Student: The target is a MerR family transcriptional regulator from Vibrio: MLIGAFSKQYNVTERTIRHYESIGLLPTLARNGRYRVFDQDAHQRMMFISRCKQIGLTLSEISELIPFFDAPKGERCKASLKVITDKKSVLNYEIEQKRAQLSRLEQLEKEVQQRIANTC

The starting nanobody, numbered sequentially, is: EVQLVESGGGLVQAGGSLRLSCAASGSIFGIRRMGWYRQAPGKQRVVVASISSDGDTFYSNSVKGRFTISRDNAKNTVYLQMNSLKPEDTAVYYCWLTLDAGGVYWGQGTQVTVSS

Predicted complex (target, then binder):
């Protein structure tokens, strides 16, 4: 499968595909004459990347899973669990920071509203 | 570009030890994790060990207790101390790293052969 068809199948730009190759997320396809050909390994890898992105993993987080892609299932599961657990911790921290920010704004809103009522 | 150079492979008798090293160079901006995987002929590649910049380690069950991964952040180098080697450990060993900005990079591999 050539890059144009691969791009259409996974709904990603050719630029994105070349980027994934350049950073090691997709295998480098150096052979088959003058054309880059995307084989079954490339398809499986792209499906994996797409699923990871859908659940909100960053390229950095996806990169940590790539070395385990062909590993035995137990080792893949351990690696995945660690990435998921770390991601949950980060998201929980960000949620708490956003909740605190919102609380500060709600308090400020009340204070400003009171000043308007007192002035007007 | 990122370049990885492995060294320390070779032939050793069962029960022996080897120490692999892998130095990273090039356009490195924040190395997140460094590790090793191996591939024996006709077998799937498996991650052997990895270590984060903070020292968090992973070991496959087949090498736990026998292999020790370590890293020198100042030299951008990862080491694999392999003790109590078995014929089953015979493989090409590849180092790899990931960057904070994303991406995975692999070395060219070094052969380790353990004779009985």
């Amino acid at each position: 499968m050539l890059i144009g068809a691969f791009s259409k199948q996974y709904n990603v730009t050719e630029r994105t595909i070349r980027h994934y190759e350049s950073i090691g997320l997709l295998p480098t396809l150096a052979r088959n004459g003058r054309y880059r050909v995307f084989d079954q390994d490339a398809h499986q890898r792209m499906m994996f990347i797409s699923r990871c992105k859908q659940i909100g993993l960053t390229l950095s987080e996806i990169s940590e899973l790539i070395p385990f892609f062909d590993a035995p299932k137990g080792e893949r599961c351990k690696a995945s669990l660690k990435v998921i657990t770390d991601k949950k911790s980060v998201l929980n921290y960000e949620i708490e920071q956003k909740r605190a920010q919102l609380s500060r704004l709600e308090q400020l809103e009340k204070e400003v509203q009171q000043r308007i009522a007192n002035t007007c | 570009e990122v370049q990885l150079v492995e060294s320390g492979g070779g032939l050793v008798q069962a029960g022996g030890s080897l120490r692999l090293s892998c130095a990273a160079s090039g356009s490195i901006f924040g190395i997140r994790r460094m590790g090793w995987y191996r591939q024996a002929p006709g077998k799937q590649r498996v991650v052997v060990a990895s270590i984060s910049s903070d020292g968090d380690t992973f070991y496959s069950n087949s090498v736990k207790g026998r292999f020790t991964i370590s890293r020198d952040n100042a030299k951008n180098t990862v080491y694999l101390q392999m003790n109590s080697l078995k014929p089953e450990d015979t493989a090409v060993y590849y180092c790899w790293l990931t960057l904070d900005a994303g991406g995975v990079y692999w070395g060219q591999g070094t052969q380790v052969t353990v004779s009985s």

Tutor: Every structure here is computed, and so is every verdict on whether binding rises, falls or holds; none is measured.

Student: The first mutant is G103K. The backbone of this CDR3 glycine hydrogen-bonds to the target's S63. What does lysine do?

Tutor: It is predicted to bind far worse, and the model cannot place it reliably on the target. Glycine probably allows a close approach or a backbone bend that lysine does not.

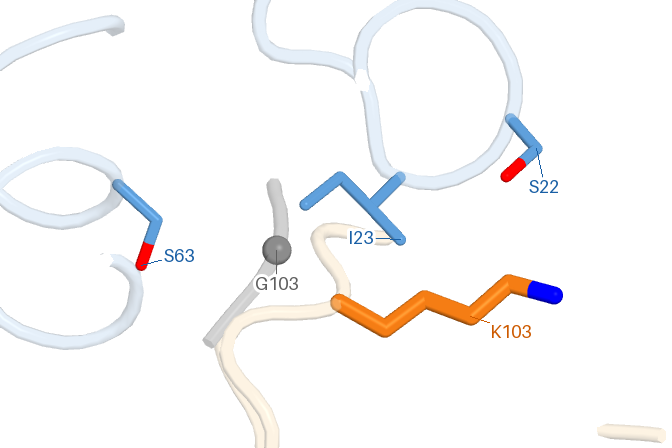
G103K beside the target's S22, I23 and S63, with the old side chain gray, the new one orange and target residues blue. Only one of the repeated predictions is pictured each time, with dashes for its possible hydrogen bonds; the text follows the consensus of the predictions, so the two can differ.

Student: What about D56Q with F58M, in CDR2? D56 forms a salt bridge with the target's K82, and F58 rests against its F68 and E75.

Tutor: Predicted binding is about the same. Q56 hydrogen-bonds to K82 and lies against it, while M58 touches the target's K78 and A79. The new contacts seem to make up for the old without bettering them, so the starting design stays.

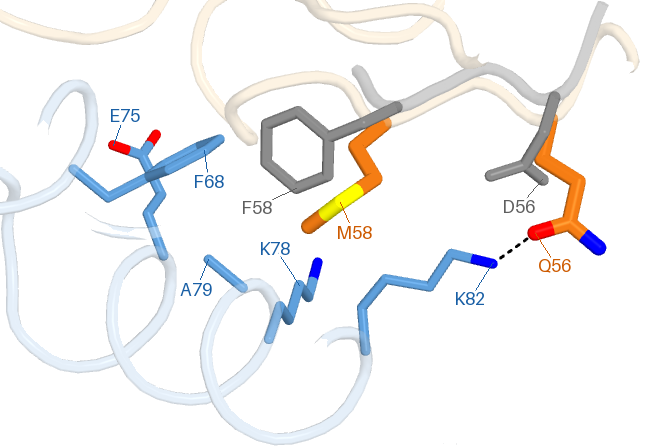
D56Q and F58M with the target's F68, E75, K78, A79 and K82.

Student: S52, also in CDR2, has no lasting contact with the target. How does S52D fare?

Tutor: The predicted effect is neutral. D52 also stays clear of the target, which may be why the charge is tolerated. Elsewhere, the binder's T98 gains a hydrogen bond to the target's E64.

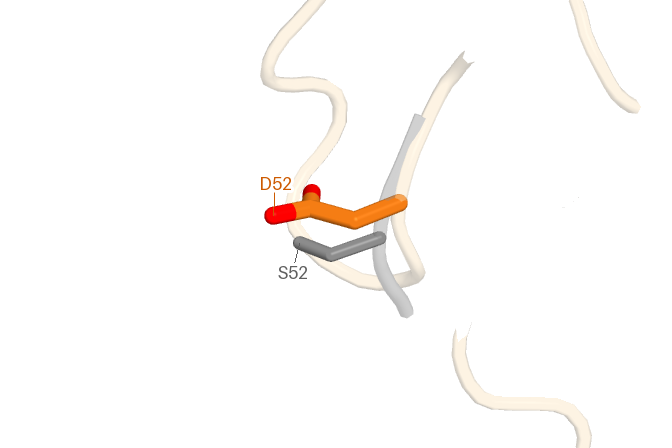
S52D, with no target residue near enough to draw.

Student: D100 in CDR3 hydrogen-bonds through its backbone to the target's S60. What happens with D100E?

Tutor: Binding is predicted to hold steady. E100 keeps the bond, as one might expect when the side chain takes no part in it. The binder also gains contacts from T98 to the target's E64 and from Y105 to its I23, but loses the salt bridge to K82.

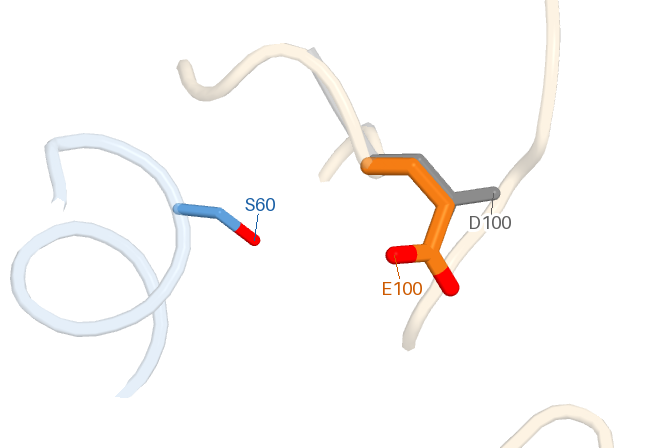
D100E and the target's S60.

Student: Back at the glycine that bonds to the target's S63, what about G103N?

Tutor: The predicted effect is strongly negative, with no dependable bound structure. Asparagine is smaller than lysine and uncharged, so the trouble may lie in adding a side chain here at all.

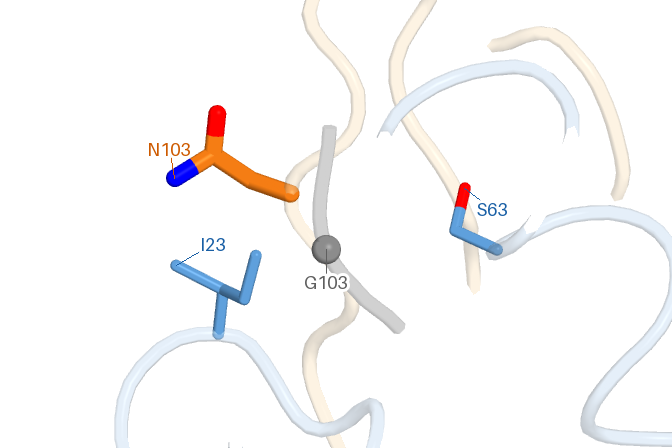
G103N near the target's I23 and S63.

Student: T98 in CDR3 sits against the target's S63, with the acidic E64 next door. How does T98K do?

Tutor: It is predicted to weaken binding greatly, and no convincing complex emerges. Pairing lysine with glutamate sounds attractive, but threonine lies close to the target's helix, and a long side chain probably has too little room.

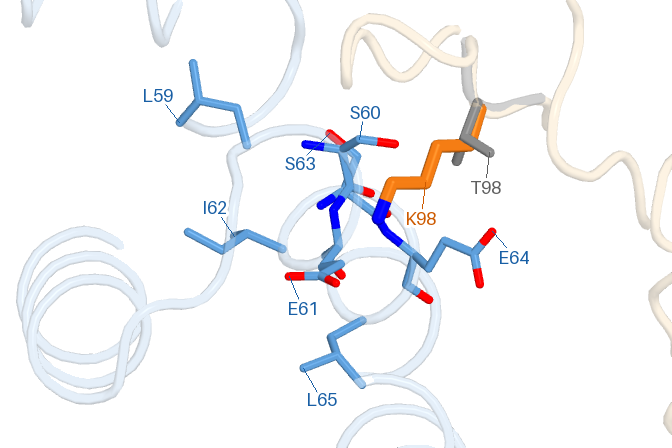
T98K laid onto the earlier design's pose, beside target residues L59 through L65.

Student: Y105, at the end of CDR3, only grazes the target's S22 and I23. What does Y105D change?

Tutor: Predicted binding stays much the same. D105 makes no lasting contact, but the tyrosine seems to have offered little to lose. Other contacts shuffle: the binder's W106 gains a hydrogen bond to the target's G24 backbone, for instance, while the binder's V47 leaves the target's P67.

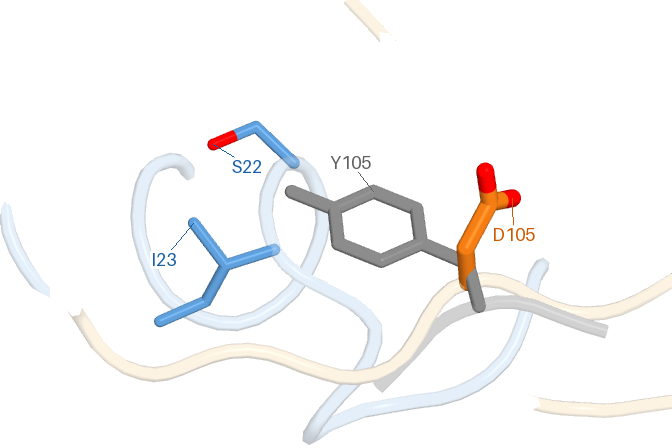
Y105D with the target's S22 and I23.

Student: Suppose S52D comes with Y105R, changing both the out-of-reach serine and that lightly touching tyrosine.

Tutor: This mutant is predicted to bind better and becomes the best design so far, carrying both mutations forward. R105 hydrogen-bonds to the target's I23 backbone, while D52 still touches nothing. The binder's T98 now lies against the target's E64 and bonds to it, and W106 bonds to the G24 backbone, though the salt bridge to K82 goes. Since S52D alone was neutral, the arginine probably contributes, perhaps by reaching a backbone carbonyl, but the two may act together.

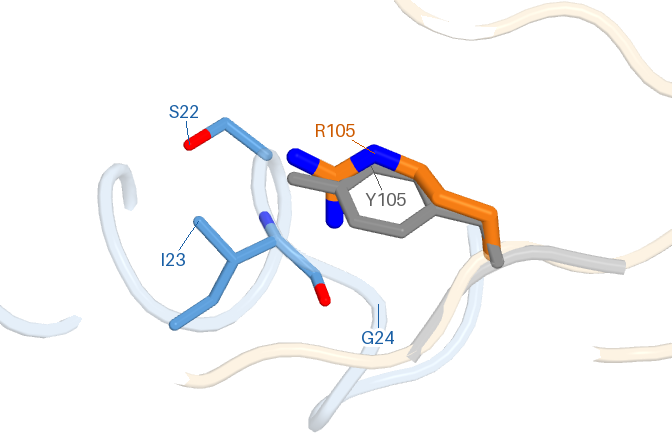
Y105R with the target's S22, I23 and G24.

Student: Given that T98 now both touches and hydrogen-bonds to the target's E64, what about T98L?

Tutor: It is predicted to bind much worse, with no trustworthy placement. Leucine is bulkier and lacks the hydroxyl. Together with the lysine result, that suggests a tight spot suited to a small polar residue.

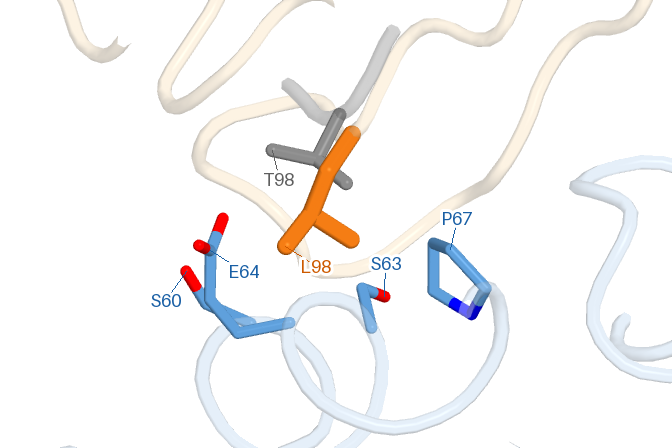
T98L laid onto the earlier design's pose, near the target's S60, S63, E64 and P67.

Student: Next is V104L with R105Y. Both old residues hydrogen-bond to the target's I23 backbone, V104 through its own backbone, and V104 also nestles against the target's S63, I66 and P67.

Tutor: The predicted effect is negative. L104 keeps the backbone bond and touches I66 and P67, but not S63. Y105 rests on I23 without bonding to it, and the binder's W106 loses its bond to the target's G24. Restoring tyrosine undoes part of the earlier improvement, which could explain the decline without leucine being to blame.

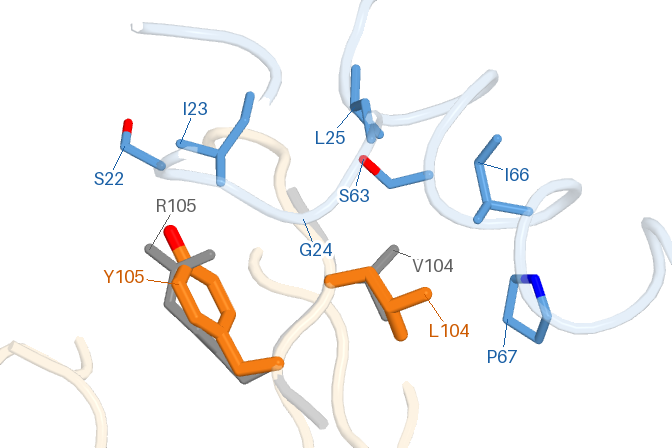
V104L and R105Y with the target's S22 through L25, S63, I66 and P67.

Student: And W96F with G103N? W96 in CDR3 lies on the target's P67, and G103 still bonds to its S63.

Tutor: The pair is predicted to weaken binding severely, and the model finds no settled complex. G103N did that on its own before, so this says little about phenylalanine at 96.

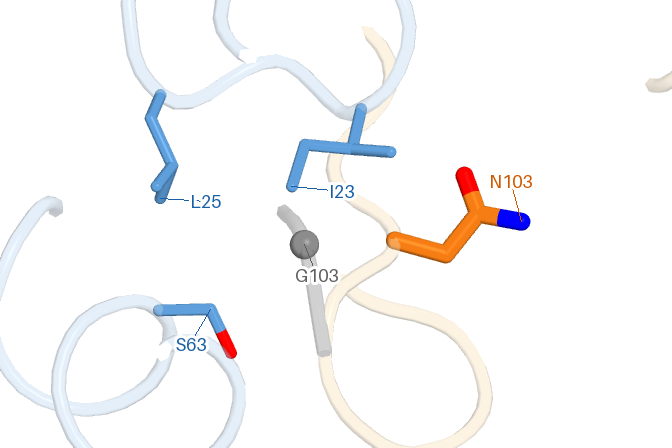
G103N, from the mutant that also carries W96F, near the target's I23, L25 and S63.

Student: What about T98L with R105L, replacing the residues that hydrogen-bond to the target's E64 and I23?

Tutor: Predicted binding is far worse, and how the mutant would sit is uncertain. Neither leucine side chain can hydrogen-bond, but T98L alone suffices for such a drop, so R105L cannot be judged.

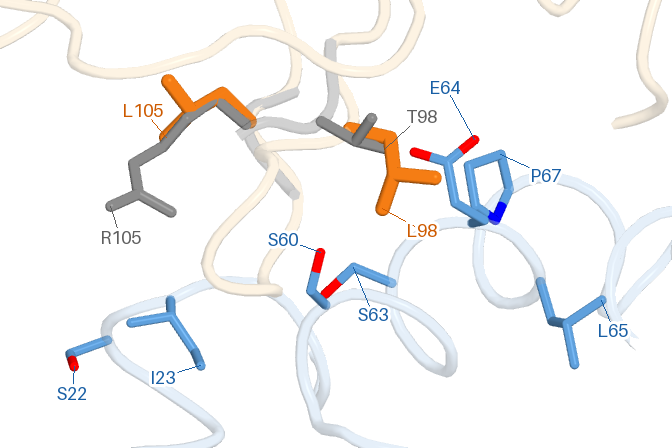
T98L and R105L laid onto the earlier design's pose, with target residues including I23, S63 and E64.

Student: Then take R105T alone, changing the arginine that bonds to the target's I23 backbone.

Tutor: No real change in binding is predicted, and R105 stays. T105 has no persistent contact, so the arginine's bond appears dispensable. The contacts therefore do not fully explain the earlier gain.

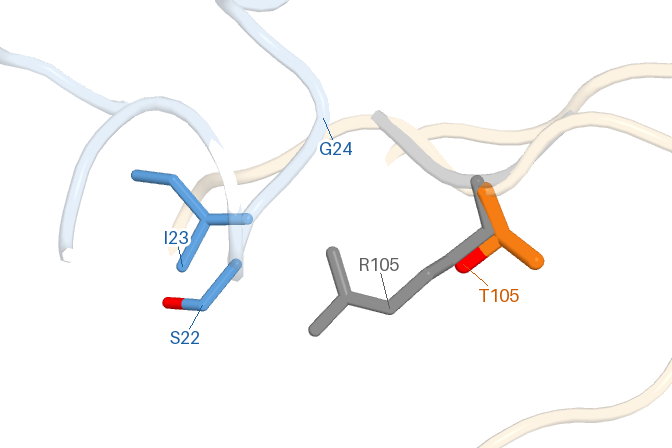
R105T with the target's S22, I23 and G24.

Student: S50 in CDR2 just brushes the target's F68. What does S50P do?

Tutor: It is predicted to strengthen binding, and joins the best design so far. P50 sits against F68, and a compact nonpolar ring plausibly suits that aromatic side chain better than a hydroxyl does. The binder's R45 also gains a bond to the target's P67 backbone and contact with F69, and the binder's F58 reaches the target's A79. The binder gives up R32's bond to S60 and V104's contact with P67.

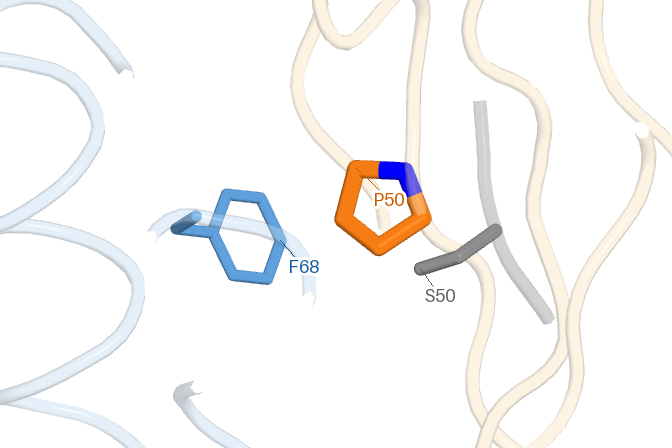
S50P and the target's F68.

Student: Now R33N with P50F. R33 in CDR1 forms a salt bridge with the target's E64 and bonds to its backbone, while P50 has that contact with F68.

Tutor: The predicted effect is large and negative, leaving no credible bound arrangement. Asparagine lacks arginine's charge and reach, and phenylalanine may crowd F68. Either could be responsible.

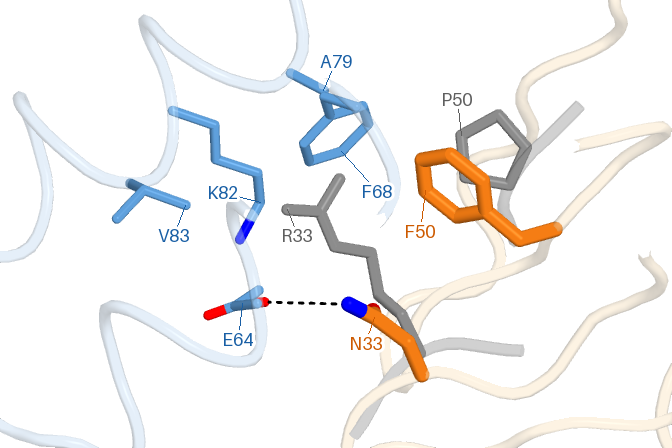
R33N and P50F with the target's E64, F68, A79, K82 and V83.

Student: What about R33K with D56E, which keeps both charges? R33 holds the target's E64, and D56 by now has no regular partner.

Tutor: This mutant is predicted to bind far worse. K33 keeps the salt bridge but not the bond to E64's backbone, and E56 finds no partner. Among other shifts, the binder's R45 leaves the target's F69, and F58 leaves A79. Arginine's broad, hydrogen-bonding tip may matter beyond its charge, though D56E could share the blame.

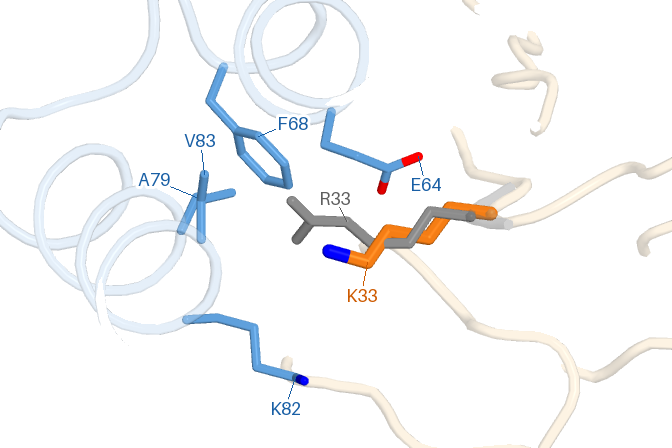
R33K near the target's E64, F68, A79, K82 and V83.

Student: The binder's W96 now covers both P67 and F68 of the target. How does W96V fare?

Tutor: Binding is predicted to weaken sharply, with no reliable structure for the complex. Valine is hydrophobic too, but probably much too small to replace tryptophan's flat surface against those rings.

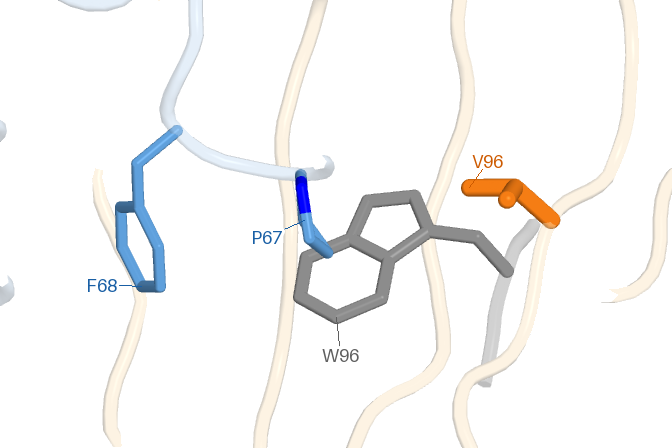
W96V with the target's P67 and F68.

Student: And R33S with G102N? R33 has its hold on the target's E64, while G102 in CDR3 only skims S60 and S63.

Tutor: The predicted effect is heavily negative, and the model cannot position this mutant with confidence. Serine is presumably too short to do arginine's job. Every mutant that replaces R33 fares badly, although each has a second mutation, so the evidence is indirect.

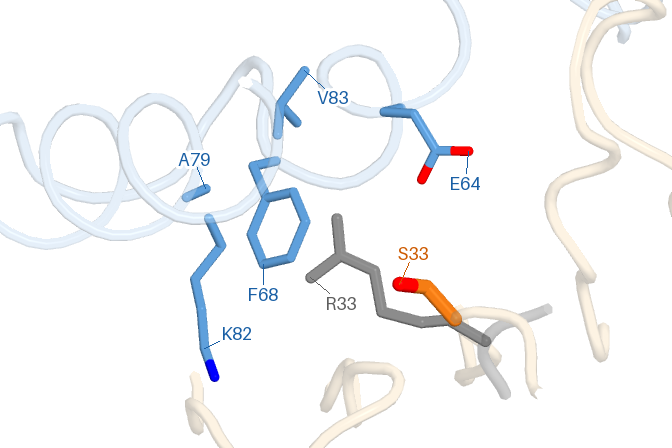
R33S near the target's E64, F68, A79, K82 and V83.

Student: What about D100G with G102E? D100's backbone bonds to the target's S60, and G102 lightly touches S60 and S63.

Tutor: The predicted effect is positive, and both mutations are kept. G100's backbone bonds to S63, while G103's no longer does, and E102 only brushes the target's I23. The binder's R32 regains its bond to S60, T98 touches S63 again, and R33 settles against the target's A79 while losing its salt bridge to E64. Glycine at 100 may let the loop reseat itself, but neither mutation is tested alone.

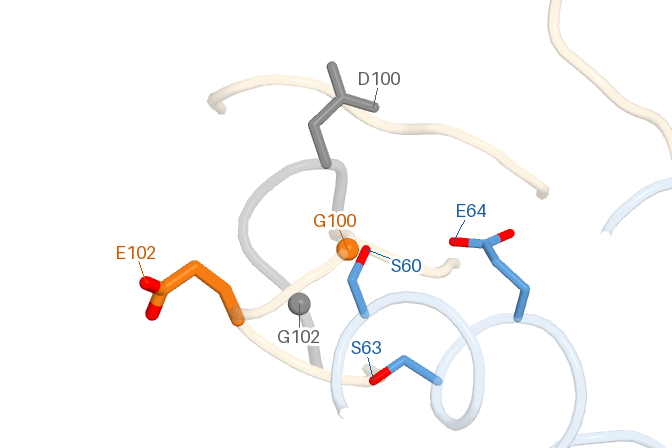
D100G and G102E with the target's S60, S63 and E64.

Student: Which design comes out best overall?

Tutor: That last one, carrying S50P, S52D, D100G, G102E and Y105R. It is predicted to bind far better than the start, with moderate confidence in the modelled interface. Its sequence is: EVQLVESGGGLVQAGGSLRLSCAASGSIFGIRRMGWYRQAPGKQRVVVAPIDSDGDTFYSNSVKGRFTISRDNAKNTVYLQMNSLKPEDTAVYYCWLTLGAEGVRWGQGTQVTVSS

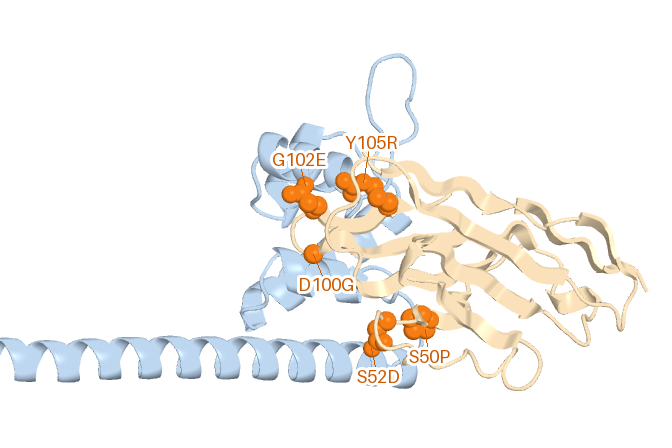
The whole final complex, with the target pale blue, the binder pale orange and side chains that differ from the start as orange spheres.

Student: So what does this target want from a binder?

Tutor: The predictions favor nonpolar cover for the target's P67 and F68: a large aromatic at binder position 96 and a compact proline at 50, with V47, F58 and W106 around them. The binder's R45 adds a salt bridge to the target's D70.

Along the target's S60, S63 and E64, they favor a close polar fit, with small, hydroxyl-bearing T98, glycine at 103, and G100 paired with E102. The binder's R32 bonds to S60, and arginine seems best kept at 33, where it ends up bonding to the backbones of the target's E64 and A79 even without a salt bridge. The binder's V104, R105 and W106 bond to the target's backbone at I23 and G24, although threonine serves about as well at 105.

The predictions argue against bulk at 98, a side chain at 103, a small residue at 96 and, less directly, replacing R33. Binder positions 52 and 56, which end up without steady contacts, appear to matter less.